# Design review: a minibinder against ribosomal RNA large subunit methyltransferase H

The binder covered a mostly helical face of ribosomal RNA large subunit methyltransferase H, where a hydrophobic patch bordered charged side chains and aromatic loops. All complex structures were predicted, and every effect on binding was judged from those models rather than measured.

Target sequence: MLHLTIVAVGRVREKYLVAGIEEYLKRLRPYARVRILEAPEEKVPDKPSPAGVEQILASEGRGIGRLIPPSSFTVALDREGVMLSSEELAGRLADLALAGKNEVALIIGGTLGLATFILQQADLRLSFSRFTFPHQLMRLILLEQLYRAFKIQRGETYHR

Starting binder, 67 residues: HEEEEEEEKENRELLLKILKEYVKDAIEKGKSEEEIREFLRKFKEILQSFSSDYDEEFLRRLDELLN

Co-folded model of the target and the binder:
């Protein structure tokens, strides 16, 4: 059984997102052990300088790093990453399980994204959209896509 | 196969329920109609980019959340 650790910057406070996240966590229980760890979120000023952006990303990246379980296969959510279909994501998760790589960390950055050192260390850079969107929404989207991927795997096993 | 179709339908209903809650919360917080439509548009685009499972009926229901 895969152990999925979602390391996400910041808190989700909107009731509709909290409720949706909890429901997908419930639906994921038969397929994987899923947990969410929240890394500290830095304040982003209006129109931050390039140096300010780099400092915020570095600080958030260090917080992320402390939460990633040892020996994890790491997936960084990155707008410029690879875009996988639900079927392709299902295949990747199945391959990890077959290879005995059962500890998987999925990383969601804050408003400014992820520090370069986090992206460079990731085993997979995954994109859900080329558009920028609120990072709290990404948490819901990730869970929905994981649920769909496991449902696809169950269908493939069912038809074997 | 019928179990799989029902589970997919349940997931679509869950997503619509979550988005209806978003719309209600956004209206109560005083967000403009334009802000809410932009959020829903981005969410719809994300769902479409990763899966063909979201049919035209689901996408139509998503578009109608503000009507």
């Amino acid at each position: 059984m895969l152990h999925l650790t979602i390391v996400a910057v910041g808190r989700v406070r909107e009731k509709y997102l909290v409720a949706g996240i909890e429901e997908y966590l419930k639906r994921l229980r038969p397929y994987a052990r899923v947990r969410i760890l929240e890394a500290p979120e830095e304040k982003v000023p209006d129109k931050p300088s390039p140096a300010g952006v780099e400092q915020i990303l570095a600080s958030e990246g260090r917080g992320i790093g402390r939460l990633i379980p040892p020996s994890s296969f790491t997936v960084a959510l990155d707008r410029e990453g690879v875009m996988l279909s639900s079927e392709e994501l299902a295949g990747r998760l199945a391959d990890l399980a077959l290879a005995g790589k059962n500890e998987v960390a999925l990383i969601i950055g804050g408003t400014l994204g992820l520090a370069t050192f986090i992206l460079q260390q990731a085993d997979l850079r995954l994109s859900f959209s080329r558009f920028t969107f609120p990072h709290q929404l990404m948490r819901l989207i990730l869970l929905e896509q994981l649920y769909r991927a496991f449902k696809i795997q169950r269908g493939e096993t069912y038809h074997r | 196969h019928e179990e799989e179709e029902e589970e997919e339908k349940e997931n679509r209903e869950l997503l619509l329920k979550i988005l209806k809650e978003y719309v209600k919360d956004a209206i109560e917080k005083g967000k403009s109609e334009e802000e809410i439509r932009e959020f829903l548009r981005k969410f719809k685009e994300i769902l479409q980019s990763f899966s063909s499972d979201y049919d035209e009926e689901f996408l139509r229901r998503l578009d109608e959340l503000l009507n």

The binder's first helix lay along target Tyr16, Tyr24 and Glu144. Its second covered target Phe131, Phe133 and Ile141, and the following loop met target Arg148.

## Round 1: N11F, F43D

Binder Asn11 hydrogen-bonded to target Tyr24 and Glu144, while binder Phe43 rested on target Leu137, Leu140 and Ile141. Under N11F and F43D, predicted binding was worse, and the start remained the working design. The variant could not be placed reliably. Lost hydrogen bonds or a charge in the hydrophobic patch could each have been responsible.

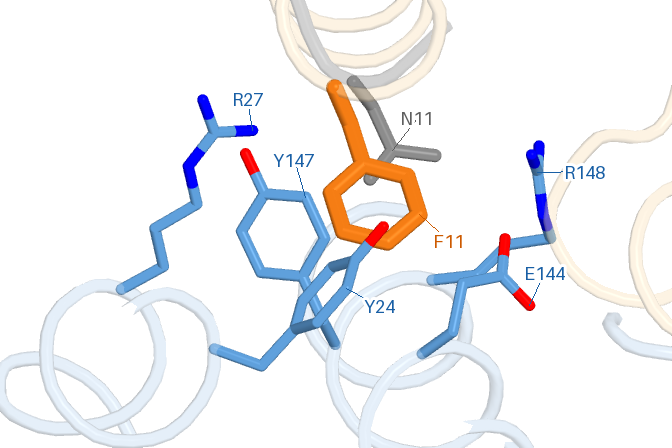
N11F overlaid on the earlier pose, with the old side chain gray, the new one orange, and target residues including Tyr24 and Glu144 blue. Only one of the repeated predictions is pictured each time, with dashes for its possible hydrogen bonds; the text follows the consensus of the predictions, so the two can differ.

## Round 2: H1S, N11D, I18V, F50R

Binder His1 had no stable contact, Asn11 bonded as before, and Ile18 touched target Tyr16, Gly20 and Leu140. Binder Phe50 lay against target Leu84, Phe128 and Gln145, its backbone bonded to target Ser86. The binder bearing all four edits was predicted to stick about as well as the working design, which stayed.

Binder Asp11 paired with target Arg27, and Val18 kept only target Leu140. Binder Arg50 added hydrogen bonds to target Gln145 and the Leu84 backbone. Gains and losses may have cancelled.

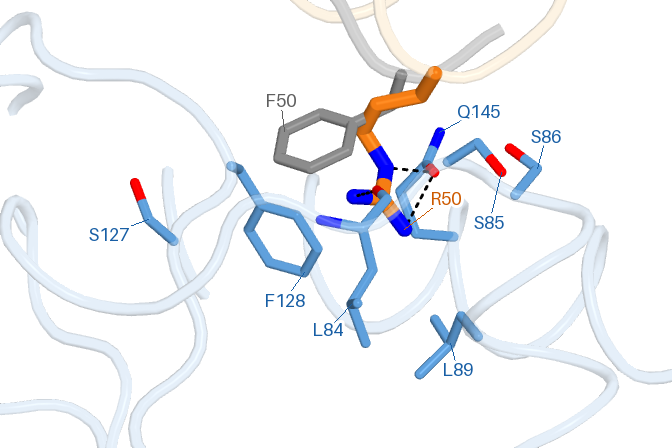
F50R beside target Leu84, Ser86, Phe128 and Gln145.

## Round 3: E7D, E10R, E21G, E45M

Binder Glu7 formed a salt bridge with target Lys151, Glu10 grazed target Arg27, Glu21 touched target Tyr16, and Glu45 lay on target Phe131. With all four replaced, binding was expected to be better, and the edits were kept.

Binder Asp7 retained the bridge and added a hydrogen bond to target Tyr147, while Met45 offered target Phe131 a nonpolar partner. These may have outweighed Gly21 nearly losing target Tyr16 and Arg10 approaching the like-charged target Arg27, but no edit was isolated.

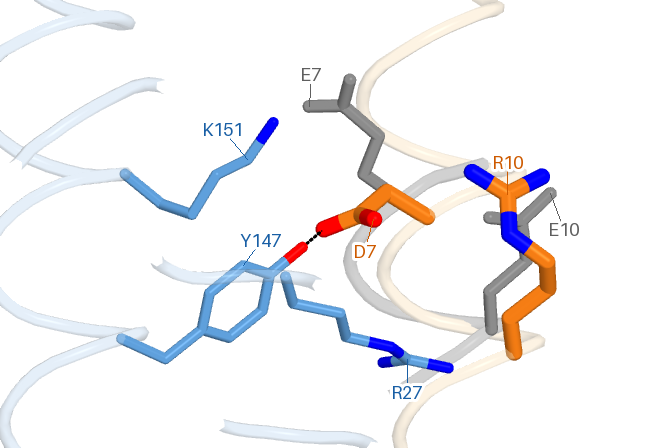
E7D and E10R near target Arg27, Tyr147 and Lys151.

## Round 4: S51Y

Ser51, in the binder's loop, hydrogen-bonded to target Arg148. When S51Y was introduced, modelled binding was essentially unchanged, and serine stayed. The tyrosine leaned on target Arg148 and bonded to target Glu144, apparently an even trade.

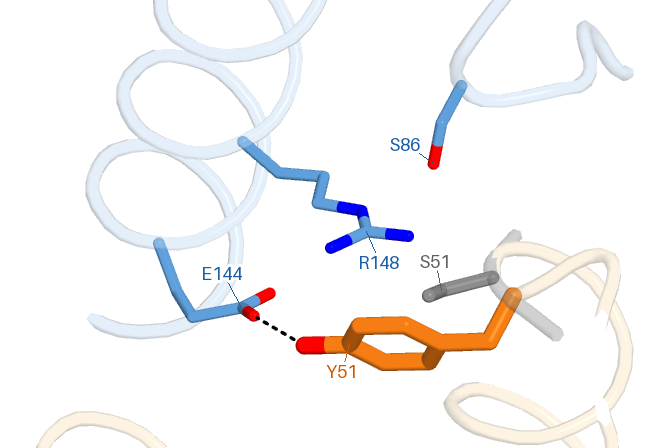
S51Y with target Ser86, Glu144 and Arg148.

## Round 5: M45V

Binder Met45 lay on target Phe131. Under M45V, predicted binding was about the same, and methionine stayed. Valine reached the same ring, suggesting that this contact did not need a long side chain.

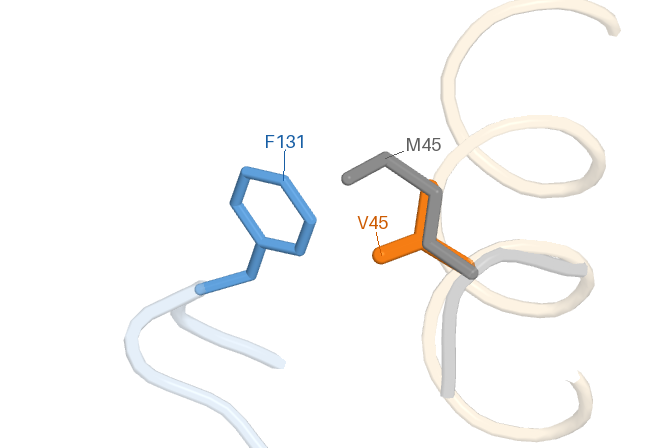
M45V beside target Phe131.

## Round 6: N11Y

Binder Asn11 hydrogen-bonded to target Tyr24. The binder bearing N11Y was predicted to stick far worse than the working design and was dropped. No dependable binding arrangement emerged. The ring was probably too bulky for this polar site.

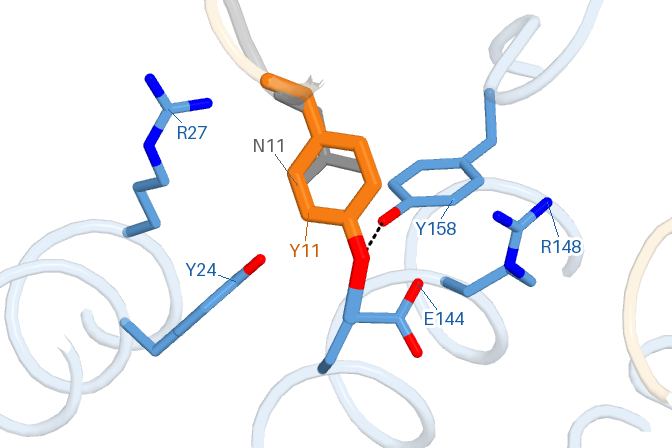
N11Y among target Tyr24, Arg27, Glu144 and Arg148.

## Round 7: K29N, F50V

Binder Lys29 formed a salt bridge with target Glu14, and Phe50 touched target Ser85, Phe128 and Gln145. With both edits made, binding was expected to be comparable, and neither was kept.

The bridge disappeared, while binder Val50 retained target Ser86, Phe128 and Gln145. New contacts elsewhere, including binder Leu15 against target Tyr24, may have compensated.

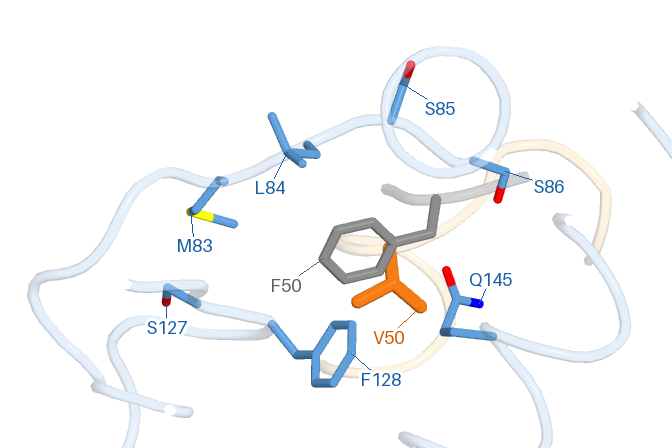
F50V with target Ser86, Phe128 and Gln145.

## Round 8: Y54F

Binder Tyr54 hydrogen-bonded to target Glu144. When Y54F removed its hydroxyl, computed binding was essentially unchanged, and tyrosine stayed. Phenylalanine made no lasting contact, but binder Leu15 settled against target Tyr24 and Glu144, so the bond seemed replaceable.

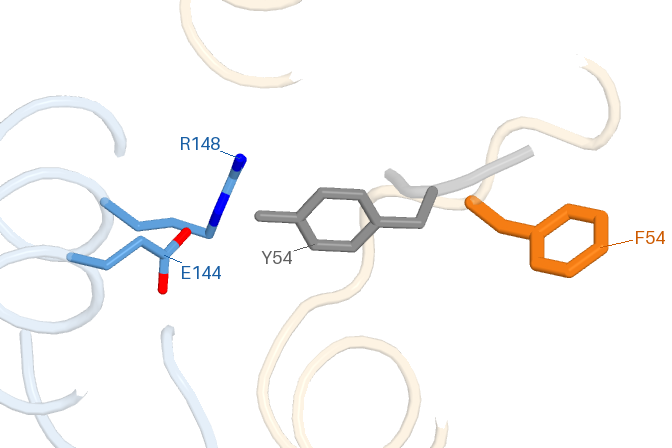
Y54F near target Glu144 and Arg148.

## Round 9: L14K, L15I, F50Y, D53Y

Binder Leu14 rested on target Glu23 and Tyr24, and Leu15 brushed target Tyr24 and Glu144. Binder Phe50 sat against target Phe128, and Asp53 paired with target Arg148. Under these four edits, predicted binding was far worse, and all were discarded.

The model gave no trustworthy placement to explain why. Charging a packing position and removing a salt bridge were both plausible causes.

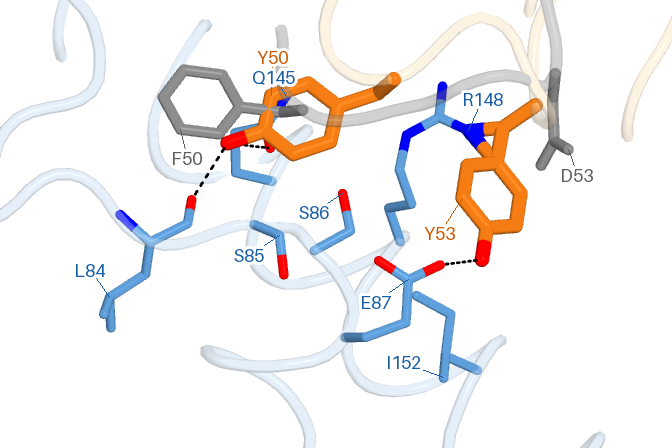
F50Y and D53Y near target Ser86, Gln145 and Arg148.

## Round 10: I18V, F50L

Binder Ile18 touched target Tyr16, Gly20 and Leu140, and Phe50 touched target Ser85, Phe128 and Gln145. The binder bearing both edits was predicted to stick better than the working design and replaced it.

Binder Val18 kept target Tyr16 and Leu140. Leu50 kept target Phe128 and Gln145 and regained a backbone-to-backbone bond with target Ser86. Binder Phe39 and Phe43 also reached target Pro134 and Phe133, respectively. The smaller side chains may together have let the helices seat more closely.

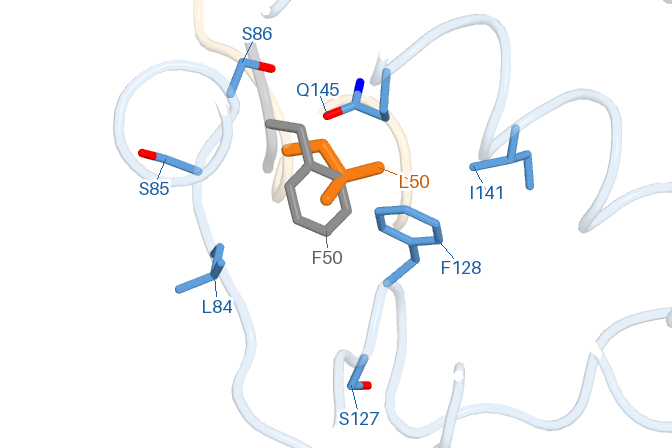
F50L beside target Ser86, Phe128 and Gln145.

## Round 11: L14F, Y22L, K29R, L50R

Binder Leu14 touched target Glu23 and Tyr24, Tyr22 lay on target Tyr16, Lys29 paired with target Glu14, and Leu50 met target Phe128. With all four edits made, binding was expected to be far poorer, and none was kept.

The binder's position was left uncertain. Arg50 had been tolerated in round 2, albeit in another background, so suspicion fell more on altered packing at binder positions 14 and 22.

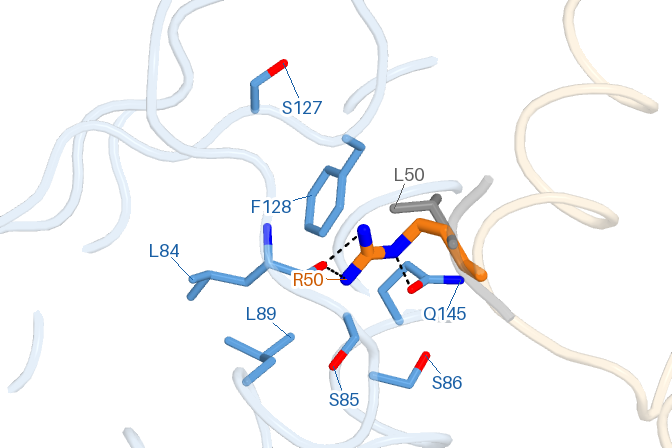
L50R with target Leu84, Ser86, Phe128 and Gln145.

## Round 12: D7E, R10E, V18I, L50F

Binder Asp7 paired with target Lys151, Arg10 grazed target Arg27, Val18 touched target Tyr16 and Leu140, and Leu50 bonded to target Ser86. When the four starting residues were restored, modelled binding was weakened, and the working design stood.

Binder Glu7 kept the salt bridge, but Ile18 traded target Tyr16 for Gly20, and Phe50 lacked the bonds to target Ser86. The packing gained by binder Phe39 and Phe43 also vanished, consistent with poorer seating.

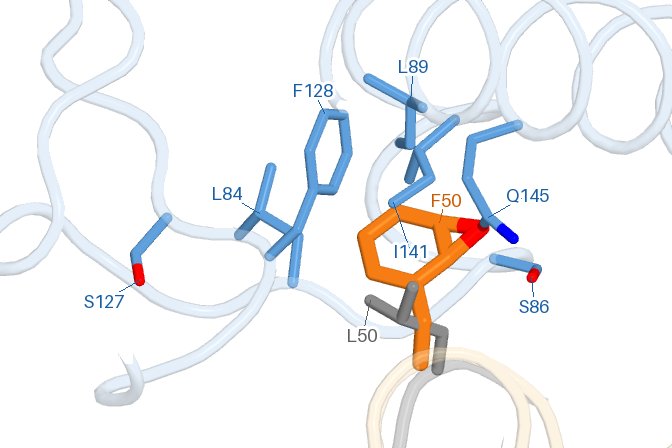
L50F near target Ser86, Phe128 and Gln145.

## Round 13: R10K, N11R

Binder Arg10 skimmed target Arg27, and Asn11 hydrogen-bonded to target Tyr24 and Glu144. Under R10K and N11R, predicted binding was worse, and both were dropped.

Binder Lys10 changed little. Arg11 formed a salt bridge with target Glu144 but lost the bond to target Tyr24 and approached target Arg148, which no longer bonded to binder Tyr54. Crowding and repulsion probably outweighed the new bridge.

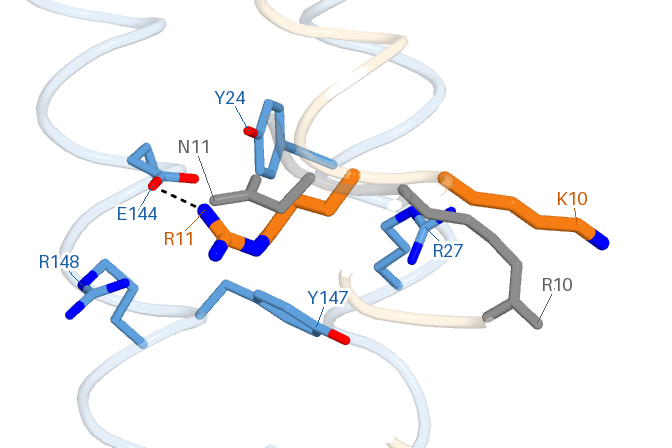
N11R and R10K among target Tyr24, Arg27, Glu144 and Arg148.

## Round 14: E8R

Glu8, early in the binder's first helix, had no stable target contact. The binder bearing E8R was predicted to stick better and became the working design.

Arginine hydrogen-bonded to the backbone of target Thr157 and Tyr158 and lay against the latter, which binder Asp7 now touched too. Its reach and hydrogen-bond donors likely extended the interface onto this loop.

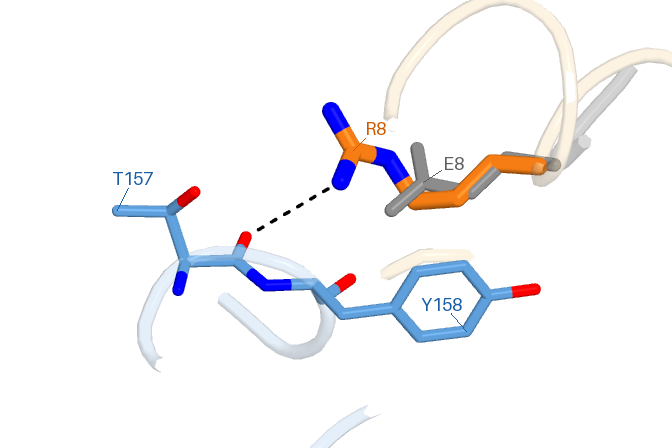
E8R beside target Thr157 and Tyr158.

## Round 15: L19M

Binder Leu19 made no persistent contact with the target. With L19M made, binding was expected to be better, and the edit was kept. Methionine only brushed target Leu137, while binder Phe43 lost target Ile141, so the contacts did not explain the gain.

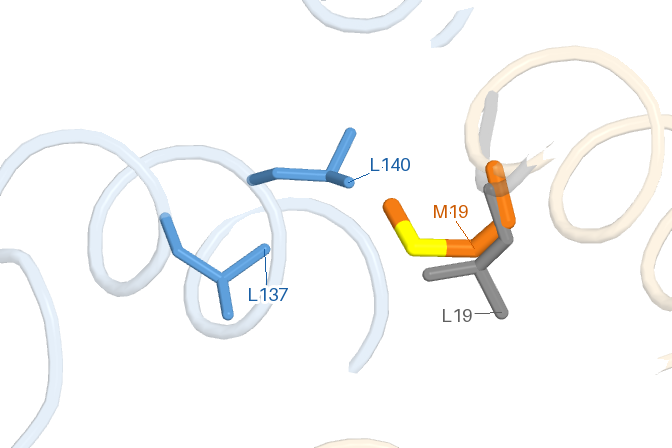
L19M near target Leu137 and Leu140.

## Round 16: I27L, F39V

Binder Ile27 had no regular target partner, and Phe39 rested on target Pro134 and Leu137. When both edits were introduced, computed binding improved, and both were carried forward.

Binder Leu27 remained off the interface, and Val39 met target Phe133 and Pro134. Binder Tyr22 reached target Leu137 as Phe43 left it, and binder Leu15 gained target Leu140. The hydrophobic patch may have repacked more favorably, though neither edit was tested alone.

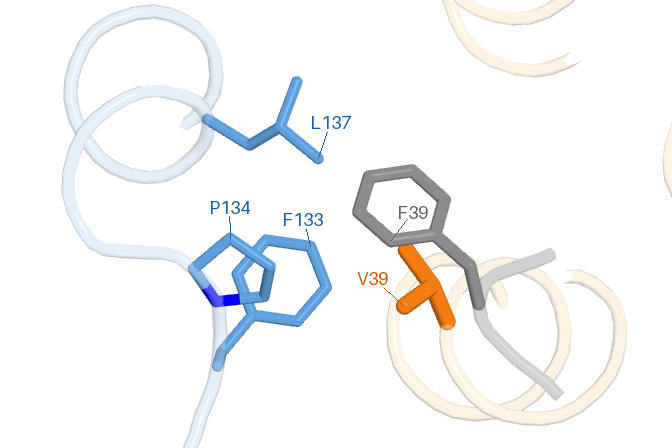
F39V with target Phe133, Pro134 and Leu137.

## Round 17: E4A

Binder Glu4 lay against target Thr157. Under E4A, predicted binding was essentially unaffected, and glutamate stayed. Alanine only grazed target Thr157 and Tyr158, suggesting that this edge contact contributed little.

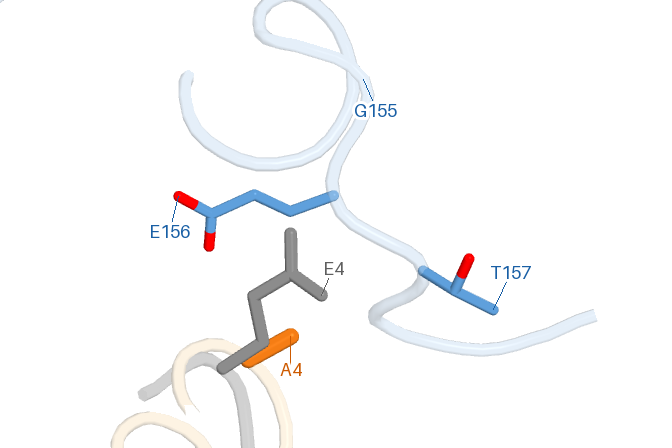
E4A near target Gly155, Glu156 and Thr157.

## The final design

The best design came from round 16 and was predicted to bind far better than the start, with a confidently modelled interface. It carried E7D, E8R, E10R, I18V, L19M, E21G, I27L, F39V, E45M and F50L.

Final sequence: HEEEEEDRKRNRELLLKVMKGYVKDALEKGKSEEEIREVLRKFKMILQSLSSDYDEEFLRRLDELLN

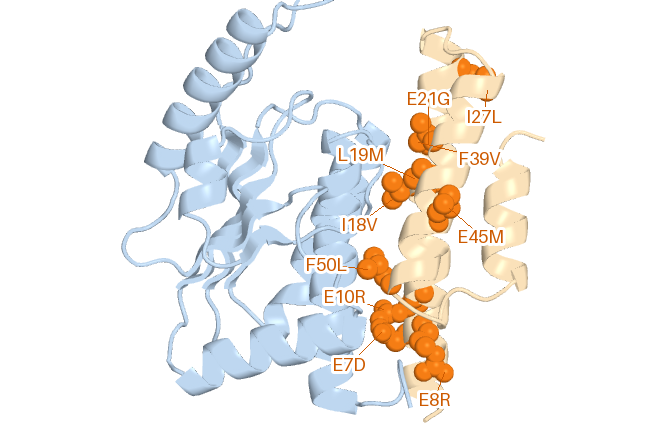
The final complex, with the target pale blue, the binder pale orange, and side chains that differ from the start as orange spheres.

## What this target wants from a binder

The predictions favored a nonpolar center of moderate bulk. Binder Leu14, Leu15, Val18, Met19 and Tyr22 covered target Tyr16, Tyr24, Leu137 and Leu140, while binder Val39, Phe43 and Ile46 covered the patch around target Phe133 and Ile141. Binder position 45 accepted methionine or valine. Position 50 tolerated several side chains, with leucine favored in company with Val18, its backbone bonded to target Ser86.

Around that center, the models favored a small polar residue at binder position 11, with asparagine bonding to target Tyr24 and Glu144, and arginine at position 8 reaching target Tyr158. Acids at binder positions 7 and 53 paired with target Lys151 and Arg148.

The predictions argued against bulky residues at binder position 11. They also cautioned against charging Phe43 or replacing Leu14, Tyr22 or Asp53 in the binder, though those edits were seen only in combination with others.